# Substitutions in a nanobody against zebrafish NUDT18

The target is the 8-oxo-dGDP phosphatase NUDT18 from Danio rerio.

Target sequence: MDSQSSILEENLEKILRGEGLEFDSVAEQVDPVTLRKNVCYIVGAVIFNSKEEVLMVQEAKRECYGRWYLPAGRMEECESILEALQREVREEAGIDCQPITLLLVQEQGPRWVRFIFLAEETGGSLKTTAEADDESLQAHWWDRKSPLPLRAHDILSLIDAGLKYRRNPWFPVTQPVDFPCHVVCQRLFLTFISSRADADDRLWLLMSNNNTSHHPRLPIVVSFRTYISKAVSKLIEDCMPSSYISVHIRGILGVQHNGRIPGKTDGICFNTLVLLENTEEGAEIGSPPSLETDCYRWQEVTNQGLKAKIIERIKDGSVLPFQSL

Starting nanobody sequence: QVQLQESGGGLVQAGGSLRLSCTTSGRTFSSYAFSWFRQAPGEEREFVGAISWSGGSTDYADSVKGRFTISRDNAKNTFYLQMNSLKTEDTAVYYCAAGSSPDYLSEFWDELTMYDYWGQGTQVTVSS

Folding the sequences together gives this model.
């Protein structure tokens, strides 16, 4: 195995562990995104006390005044995603928190993203009505059973996901990692599994052909005016247009962001796990779909340990979920 | 695949009134939230107001509250901005915008990123 294959395998292991990678270059014609101008990032927290009551805040905003919701708010300039979460929980609820894991990533419109976290209380004290301000009126632990006038009911499924994760995690702890990115994009862990009745599965990854690269790289798709799922589908349509392919976006392996330089590092890179399946009836498939471009190539994963890890994440669905709203 | 077209801009004296219209084409209109933004020369684009897909919820910038009213007519695929008691400070290009926006995201209606589709704008000039 040559040094390029060893580097690839090491990088794949890092992505699977959620450690991230230095951001790969994209076409130089892509302008950086800017927080508050063309992207808006939201953080929200699910926090339980020892009685499994959930932390709720009473809204002070004019459109939902006096209604209750999870602690949530906009990320501000020069913050990491985790810093924004901790600031919002402190400002709205008076509580210090430690993030445990992302539970869900949501997106709407061109560049709106919401990060929902499971977190734990580490200090502070609940905000009282005497401390009411423009951020919130007060905070309270809710038993999830007593009547409470909710701002909206979308949070009920988020609270349930938080409870399930606490009791029996079904994907590895996944938190944003501190890597700069200038655009909203996805690094694609795009897989094809070749299954035969009498043989072990074979696993293939889609790789970029990059004339300036000394080692293979995973594809990057930039999300300008499309939802995450649409950007992946467009790549498939462009490079495999004549194939009968079912595209399954499994979820997110990791999130990279740091936000340190407004207008230059306001982007996010999602490391996205994708499974392609052949839908052509009756064919035994020994190799991946034909590529109608030189921009990409298929690479078989021959390291048995790495192959087993990747296949497990695909088949068990052990990845951070995402949702287009 | 939604196209938005503003109309009704023009010149009006301070204290006067003007009604802007935004007509849509393409997909069924009833699944979108709608907003008006405005931009004066040398300024950033500013939120004016928004209306929910149902028409039951509205929100307005403080600078226009009580003077401006947003409404929609789903049968005509049109929504409106009624501007009363106009001031010279209201002079701007007015844009309509549309996006899929559930009511629980209403606190973010003032964010440009909530809207997938934009009109080309119509000029409103308020003379003293």
């Amino acid at each position: 195995m040559d040094s390029q294959s060893s580097i690839l395998e090491e990088n794949l292991e890092k992505i699977l562990r959620g450690e991230g990678l230095e951001f790969d270059s994209v076409a130089e014609q892509v302008d950086p995104v800017t927080l508050r101008k063309n992207v808006c990032y939201i953080v929200g927290a699910v926090i339980f006390n020892s009685k499994e009551e959930v932390l709720m805040v009473q809204e002070a905003k004019r459109e939902c005044y006096g209604r209750w919701y999870l602690p949530a708010g906009r990320m501000e300039e020069c913050e990491s995603i985790l810093e924004a979460l901790q600031r919002e929980v402190r400002e709205e609820a008076g509580i210090d928190c430690q993030p445990i894991t992302l539970l869900l990533v949501q997106e709407q419109g061109p560049r709106w993203v919401r990060f929902i976290f499971l977190a734990e209380e580490t200090g502070g004290s609940l905000k009282t009505t005497a401390e009411a301000d423009d951020e919130s009126l007060q905070a309270h632990w809710w038993d999830r059973k007593s009547p409470l006038p909710l701002r909206a009911h979308d949070i009920l499924s988020l609270i349930d996901a938080g409870l399930k994760y606490r009791r029996n995690p079904w994907f590895p702890v996944t938190q944003p990692v501190d890597f700069p990115c200038h655009v909203v994009c996805q690094r694609l862990f795009l897989t094809f599994i070749s299954s035969r009745a009498d043989a072990d599965d074979r696993l293939w990854l889609l790789m970029s052909n990059n004339n300036t690269s000394h080692h293979p790289r995973l594809p990057i798709v930039v999300s300008f005016r499309t939802y995450i799922s649409k950007a992946v589908s467009k790549l498939i349509e462009d490079c495999m247009p004549s194939s009968y392919i079912s595209v399954h976006i499994r979820g997110i392996l990791g999130v990279q962001h740091n936000g340190r330089i407004p207008g230059k590092t306001d982007g996010i890179c999602f490391n996205t796990l994708v499974l392609l399946e052949n839908t052509e009836e009756g064919a035994e498939i020994g190799s991946p779909p034909s590529l109608e471009t030189d921009c990409y190539r298929w690479q078989e994963v021959t390291n048995q340990g790495l192959k087993a890890k990747i296949i497990e994440r695909i088949k068990d669905g052990s990845v951070l979920p995402f949702q287009s709203l | 695949q939604v196209q938005l077209q503003e109309s009704g801009g023009g010149l009006v004296q301070a204290g006067g009134s003007l009604r802007l219209s935004c007509t849509t084409s393409g997909r069924t209109f009833s699944s979108y939230a709608f907003s008006w933004f405005r931009q004066a020369p040398g300024e950033e684009r500013e939120f004016v107001g928004a209306i929910s897909w149902s028409g039951g919820s509205t929100d307005y910038a403080d600078s226009v509250k009580g003077r401006f009213t947003i409404s929609r007519d789903n049968a005509k695929n049109t929504f409106y901005l009624q501007m009363n008691s106009l001031k010279t400070e209201d002079t701007a290009v007015y844009y309509c915008a549309a996006g899929s926006s559930p009511d629980y995201l209403s606190e973010f209606w003032d964010e440009l990123t909530m809207y997938d589709y934009w009109g080309q704008g119509t000029q409103v000039t308020v003379s003293s």

All structures and binding changes here are computed predictions, not measurements.

## S101L, E111D and M114Y

The first mutant changes Ser101, Glu111 and Met114 in the binder's CDR3 loop. The starting parent has no reliable placement on the target, so their contacts are unknown.

The predicted effect is neutral: the mutant fares just as poorly and also lacks a credible pose. The parent stays.

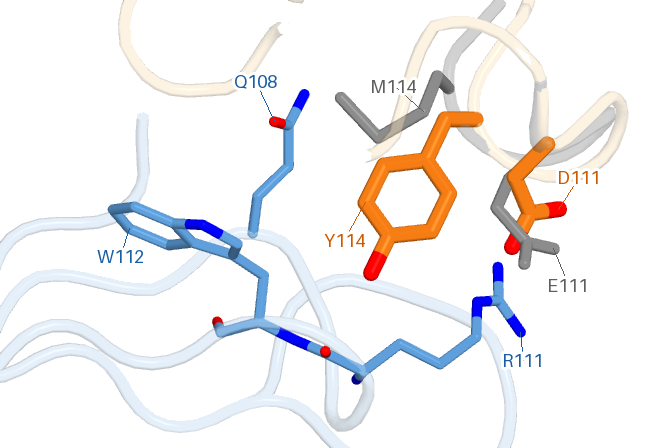
M114Y and E111D near target Gln108, Arg111 and Trp112, with the old binder overlaid on the new pose, old side chains gray, new ones orange and target residues blue. Only one of the repeated predictions is pictured each time, with dashes for its possible hydrogen bonds; a bond that most other predictions lack is treated as absent in the text.

## L105M, E107W and D110R

These substitutions replace Leu105 and the acidic Glu107 and Asp110 in CDR3, none with assignable contacts.

Again the prediction is unchanged. The binder still finds no dependable placement, and the substitutions are dropped.

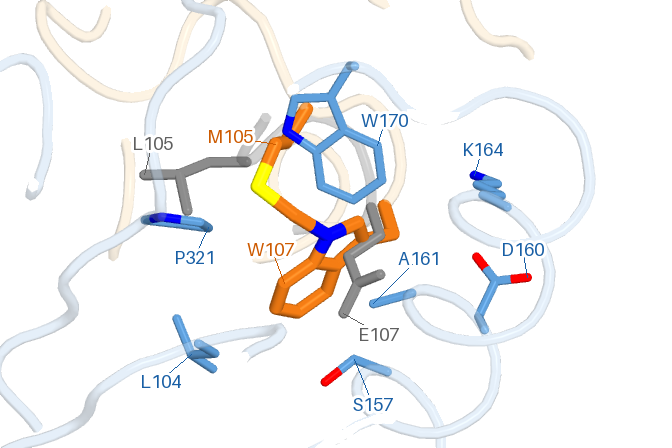
E107W and L105M near target Asp160, Lys164 and Trp170, with the old binder overlaid on the new pose.

## S101L, F108Y and M114S

In the same unplaced parent, CDR3 Ser101 becomes leucine, Phe108 gains a hydroxyl and Met114 shrinks to serine.

The predicted effect is positive, and a pose emerges. Binder Leu101 rests against target Gln108 and Trp112, binder Tyr108 meets target Ile42, Arg74 and Trp112, and binder Ser114 grazes that tryptophan. Covering this partly nonpolar patch probably helps, though no substitution can be credited alone. This mutant becomes the parent.

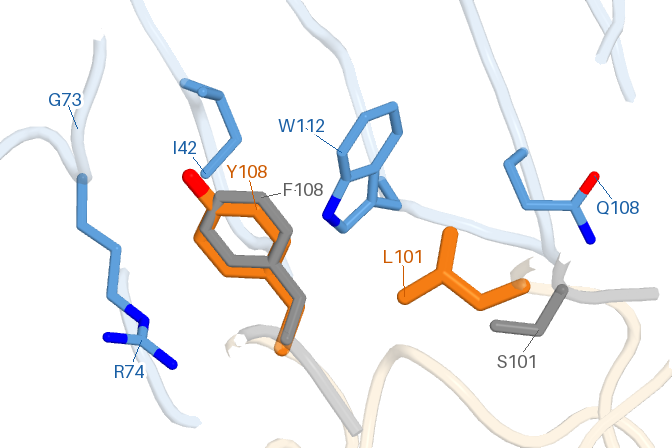
F108Y and S101L with target Ile42, Arg74, Gln108 and Trp112.

## L101S and S114L

Binder Leu101, which touches target Gln108 and Trp112, reverts to serine. Binder Ser114, at the edge of that tryptophan, becomes leucine.

The predicted effect is roughly neutral, although the pose becomes uncertain. This hints that the retained binder Tyr108 matters more than Leu101, unless the new leucine compensates. The parent is kept.

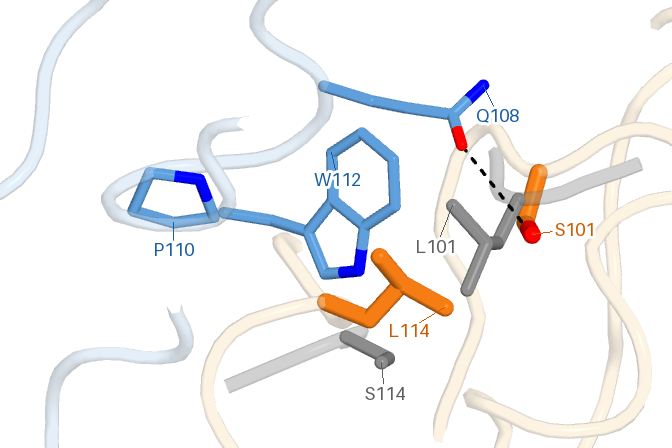
L101S and S114L with target Gln108, Pro110 and Trp112.

## T23A and A75S

Thr23 and Ala75 lie in the binder's framework and make no consistent contact with the target.

Predicted binding stays about level, and neither replacement engages the target. Elsewhere, binder Glu107 gains a salt bridge to target Lys61 and binder Asp116 a hydrogen bond to target Tyr227, without evident benefit. Neither substitution is retained.

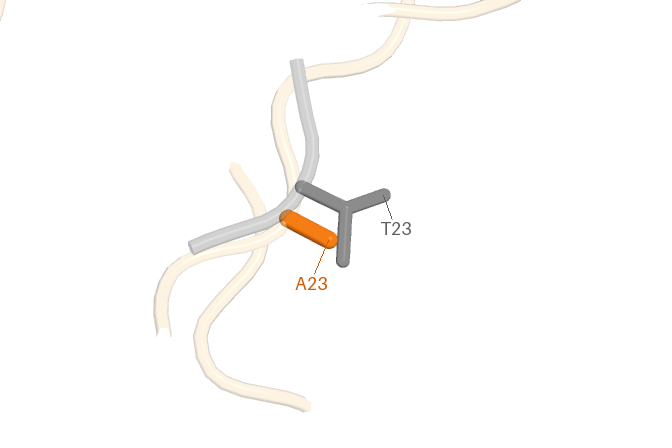
T23A, with no target residue near enough to draw.

## L101T and L112Y

Two CDR3 leucines change: Leu101, which lies against target Gln108 and Trp112, and Leu112, which brushes target Lys37.

Here the predicted effect is negative, and the placement becomes unreliable. Since binder position 101 tolerates serine in an earlier mutant, the bulky tyrosine or threonine's branched shape may be responsible. The parent stands.

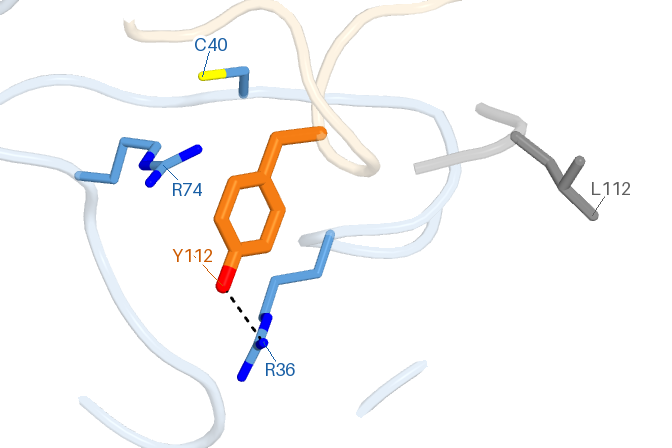
L112Y near target Arg36, Cys40 and Arg74, with the old binder overlaid on the new pose.

## L101S, S106A and S114V

This mutant replaces binder Leu101 and Ser114, both beside target Trp112, along with CDR3 Ser106, which has no lasting contact.

The combination has a negative predicted effect and no trustworthy pose, so it is discarded. L101S also appears in the neutral L101S/S114L mutant, which points toward alanine at 106 or valine rather than leucine at 114.

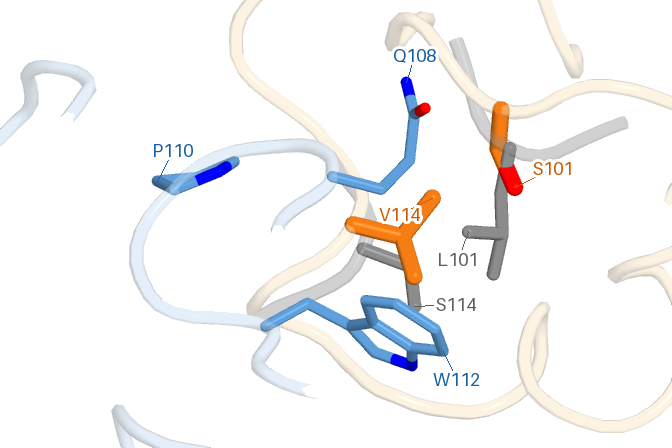
L101S and S114V with target Gln108, Pro110 and Trp112.

## D103E and Y104W

In CDR3, Asp103 has no regular partner. Its neighbor Tyr104 contacts target Ala152 and Asp154 and makes a backbone hydrogen bond to target Arg151.

The predicted effect is strongly positive. Binder Trp104 keeps that bond and lies against target Gln108, Arg114 and Asp154, while binder Glu103 only skims target Arg151. The pose shifts, bringing binder Pro102 to target Gln108 and binder Leu105 to target Ile42. A repulsive pairing of binder Lys65 with target Arg62 disappears, as does a salt bridge from binder Asp110 to target Arg74.

The larger indole ring plausibly fills its site better, though it is not tested alone. Both substitutions enter the parent.

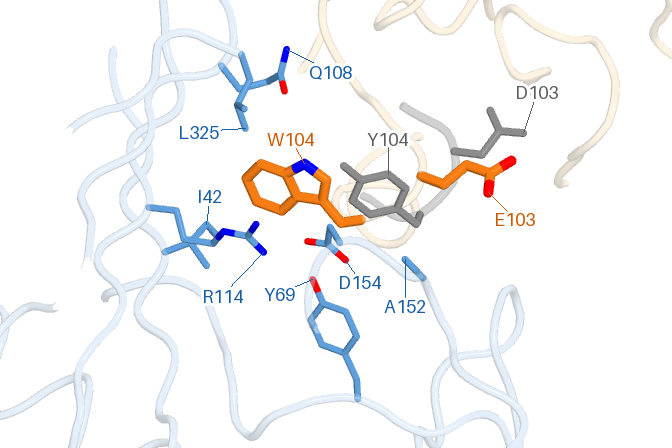
Y104W and D103E with target Gln108, Arg114, Ala152, Asp154 and Leu325.

## S100R and L105I

Binder Ser100 hydrogen bonds to target Gln108, and binder Leu105 sits against target Ile42 and Trp112.

Changing both has a strongly negative predicted effect. Binder Ile105 keeps the leucine's partners, but Arg100 makes only glancing contacts, and binder Trp104 loses touch with target Gln108 and Asp154. The loop seems to seat differently, and the parent is kept.

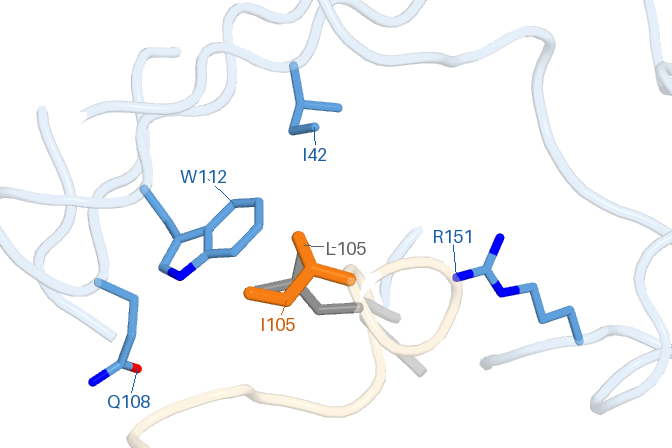
L105I with target Ile42, Gln108, Trp112 and Arg151.

## L105I

Now binder Leu105, next to target Ile42 and Trp112, changes on its own.

The predicted effect is again strongly negative, so this substitution needs no help from S100R to do harm. Binder Ile105 touches target Gln108 and Trp112, while binder Ser100 and Trp104 lose their hydrogen bonds and binder Leu101 leaves target Trp112. Isoleucine branches closer to the backbone than leucine, which may distort the surrounding loop. Leucine stays.

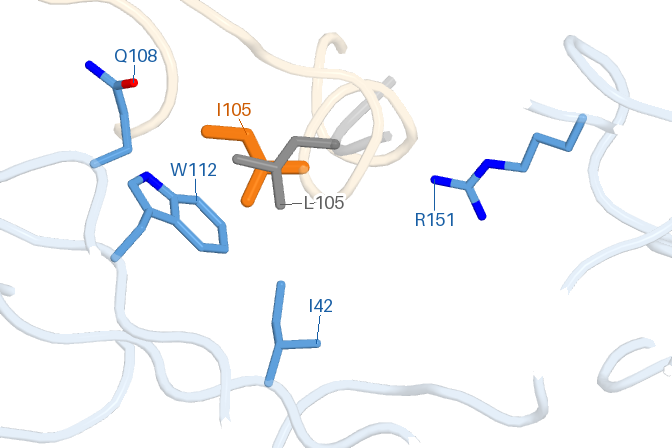
L105I alone, with target Ile42, Gln108, Trp112 and Arg151.

## W104R and Y108L

Two binder aromatics are replaced: Trp104, which contacts target Gln108, Arg114 and Asp154, and Tyr108, which contacts target Ile42, Arg74 and Trp112.

A large negative effect is predicted, with no reliable pose. Losing both rings probably removes important packing, and the new arginine may repel target Arg114 and Arg151. The mutant is dropped.

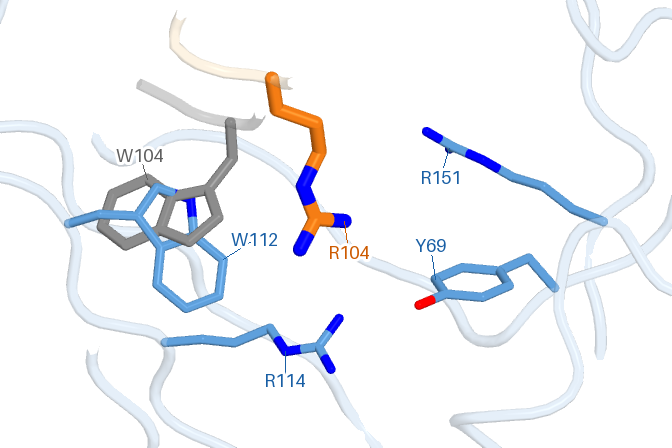
W104R near target Tyr69, Trp112, Arg114 and Arg151, with the old binder overlaid on the new pose.

## F34M and E107Y

Phe34 in CDR1 has no persistent target contact. Glu107 in CDR3 forms a salt bridge with target Arg151 and a backbone hydrogen bond to target Glu63, but sits near the like-charged target Glu59.

The predicted effect is positive. Binder Tyr107 lies against target Lys61, Cys64 and Arg151, with a backbone hydrogen bond to the lysine. Binder Asp110 gains a salt bridge to that lysine, while binder Leu105 leaves target Ile42. Trading repulsion for aromatic packing likely helps, although Met34 could contribute indirectly. This mutant becomes the parent.

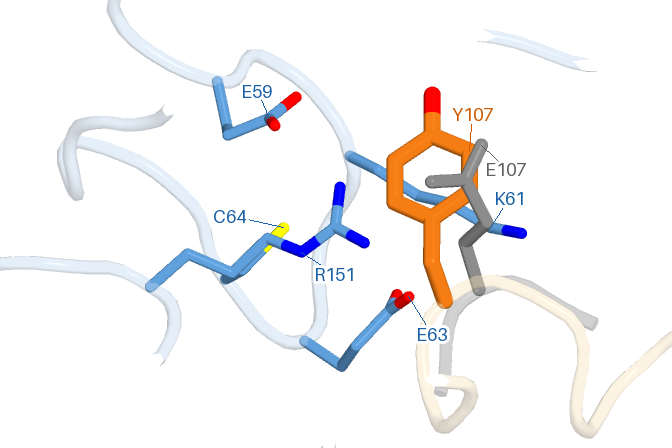
E107Y with target Glu59, Lys61, Glu63, Cys64 and Arg151.

## W104N, Y107S and T113W

Small polar residues replace binder Trp104, now touching target Gln108, Arg114, Asp154 and Leu325, and binder Tyr107, beside target Lys61. Tryptophan replaces binder Thr113, which contacts target Arg36 and makes a backbone hydrogen bond to target Arg111.

The prediction turns strongly negative, and the pose is no longer credible. Lost aromatic surface, crowding at position 113, or both could explain it. The parent remains.

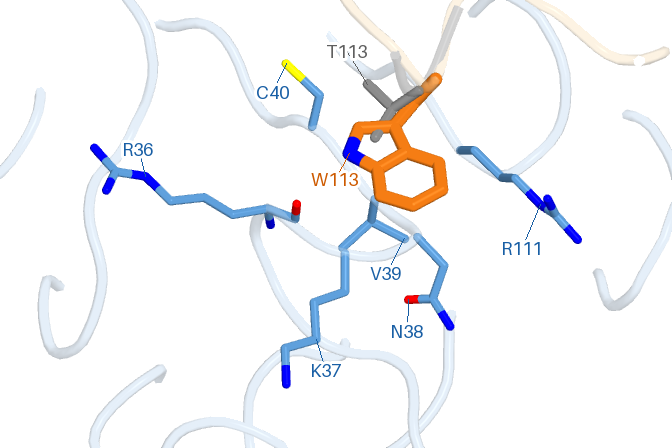
T113W near target Arg36, Lys37, Cys40 and Arg111, with the old binder overlaid on the new pose.

## D59Q and D110E

Asp59 in CDR2 forms a salt bridge with target Arg62 while lying near target Glu63. Asp110 in CDR3 pairs with target Lys61 and Arg62.

The predicted effect is strongly negative, leaving no dependable placement. Removing one charge and lengthening the other side chain may disrupt these salt bridges, though the two changes are not separated. Neither is kept.

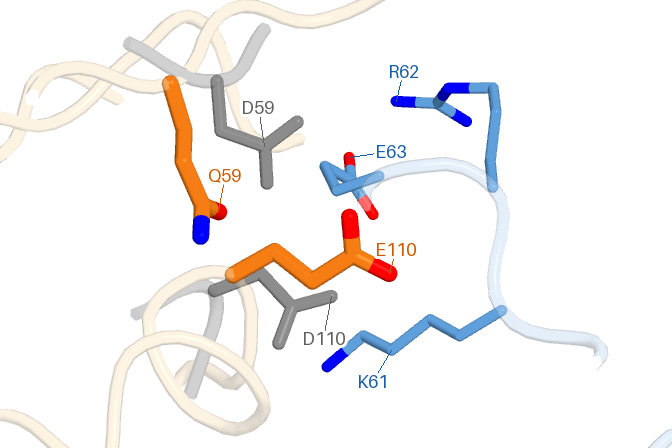
D110E and D59Q with target Lys61, Arg62 and Glu63.

## The resulting design and what the target favors

The best design carries F34M, S101L, D103E, Y104W, E107Y, F108Y and M114S. Its predicted binding is far better than the start's, with moderate confidence in the interface.

Final sequence: QVQLQESGGGLVQAGGSLRLSCTTSGRTFSSYAMSWFRQAPGEEREFVGAISWSGGSTDYADSVKGRFTISRDNAKNTFYLQMNSLKTEDTAVYYCAAGSLPEWLSYYWDELTSYDYWGQGTQVTVSS

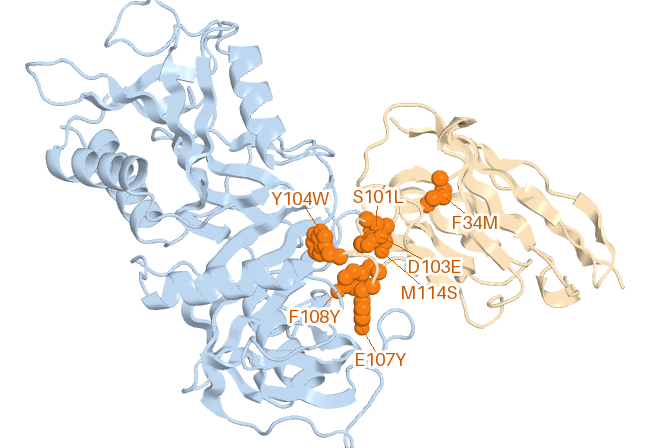
The final complex, with the target pale blue, the binder pale orange and side chains changed from the start as orange spheres.

The predictions favor an interface carried by CDR3, with aromatics at three binder positions: tryptophan at 104 against target Gln108, Arg114 and Asp154, tyrosine at 107 against target Lys61, Cys64 and Arg151, and tyrosine at 108 against target Ile42, Arg74 and Trp112. Binder leucines at 101 and 105 also cover target Trp112, and binder Ser100 hydrogen bonds to target Gln108.

Around this core, they favor acidic side chains facing basic ones: binder Asp59 and Asp110 at the target's Lys61–Arg62 loop, binder Glu111 at target Arg74, and binder Asp116 at target Arg111.

The clearest thing to avoid is isoleucine at binder position 105. Evidence from combined substitutions also argues against removing the aromatics, adding bulk at 100, 112 or 113, or altering the aspartates at 59 and 110.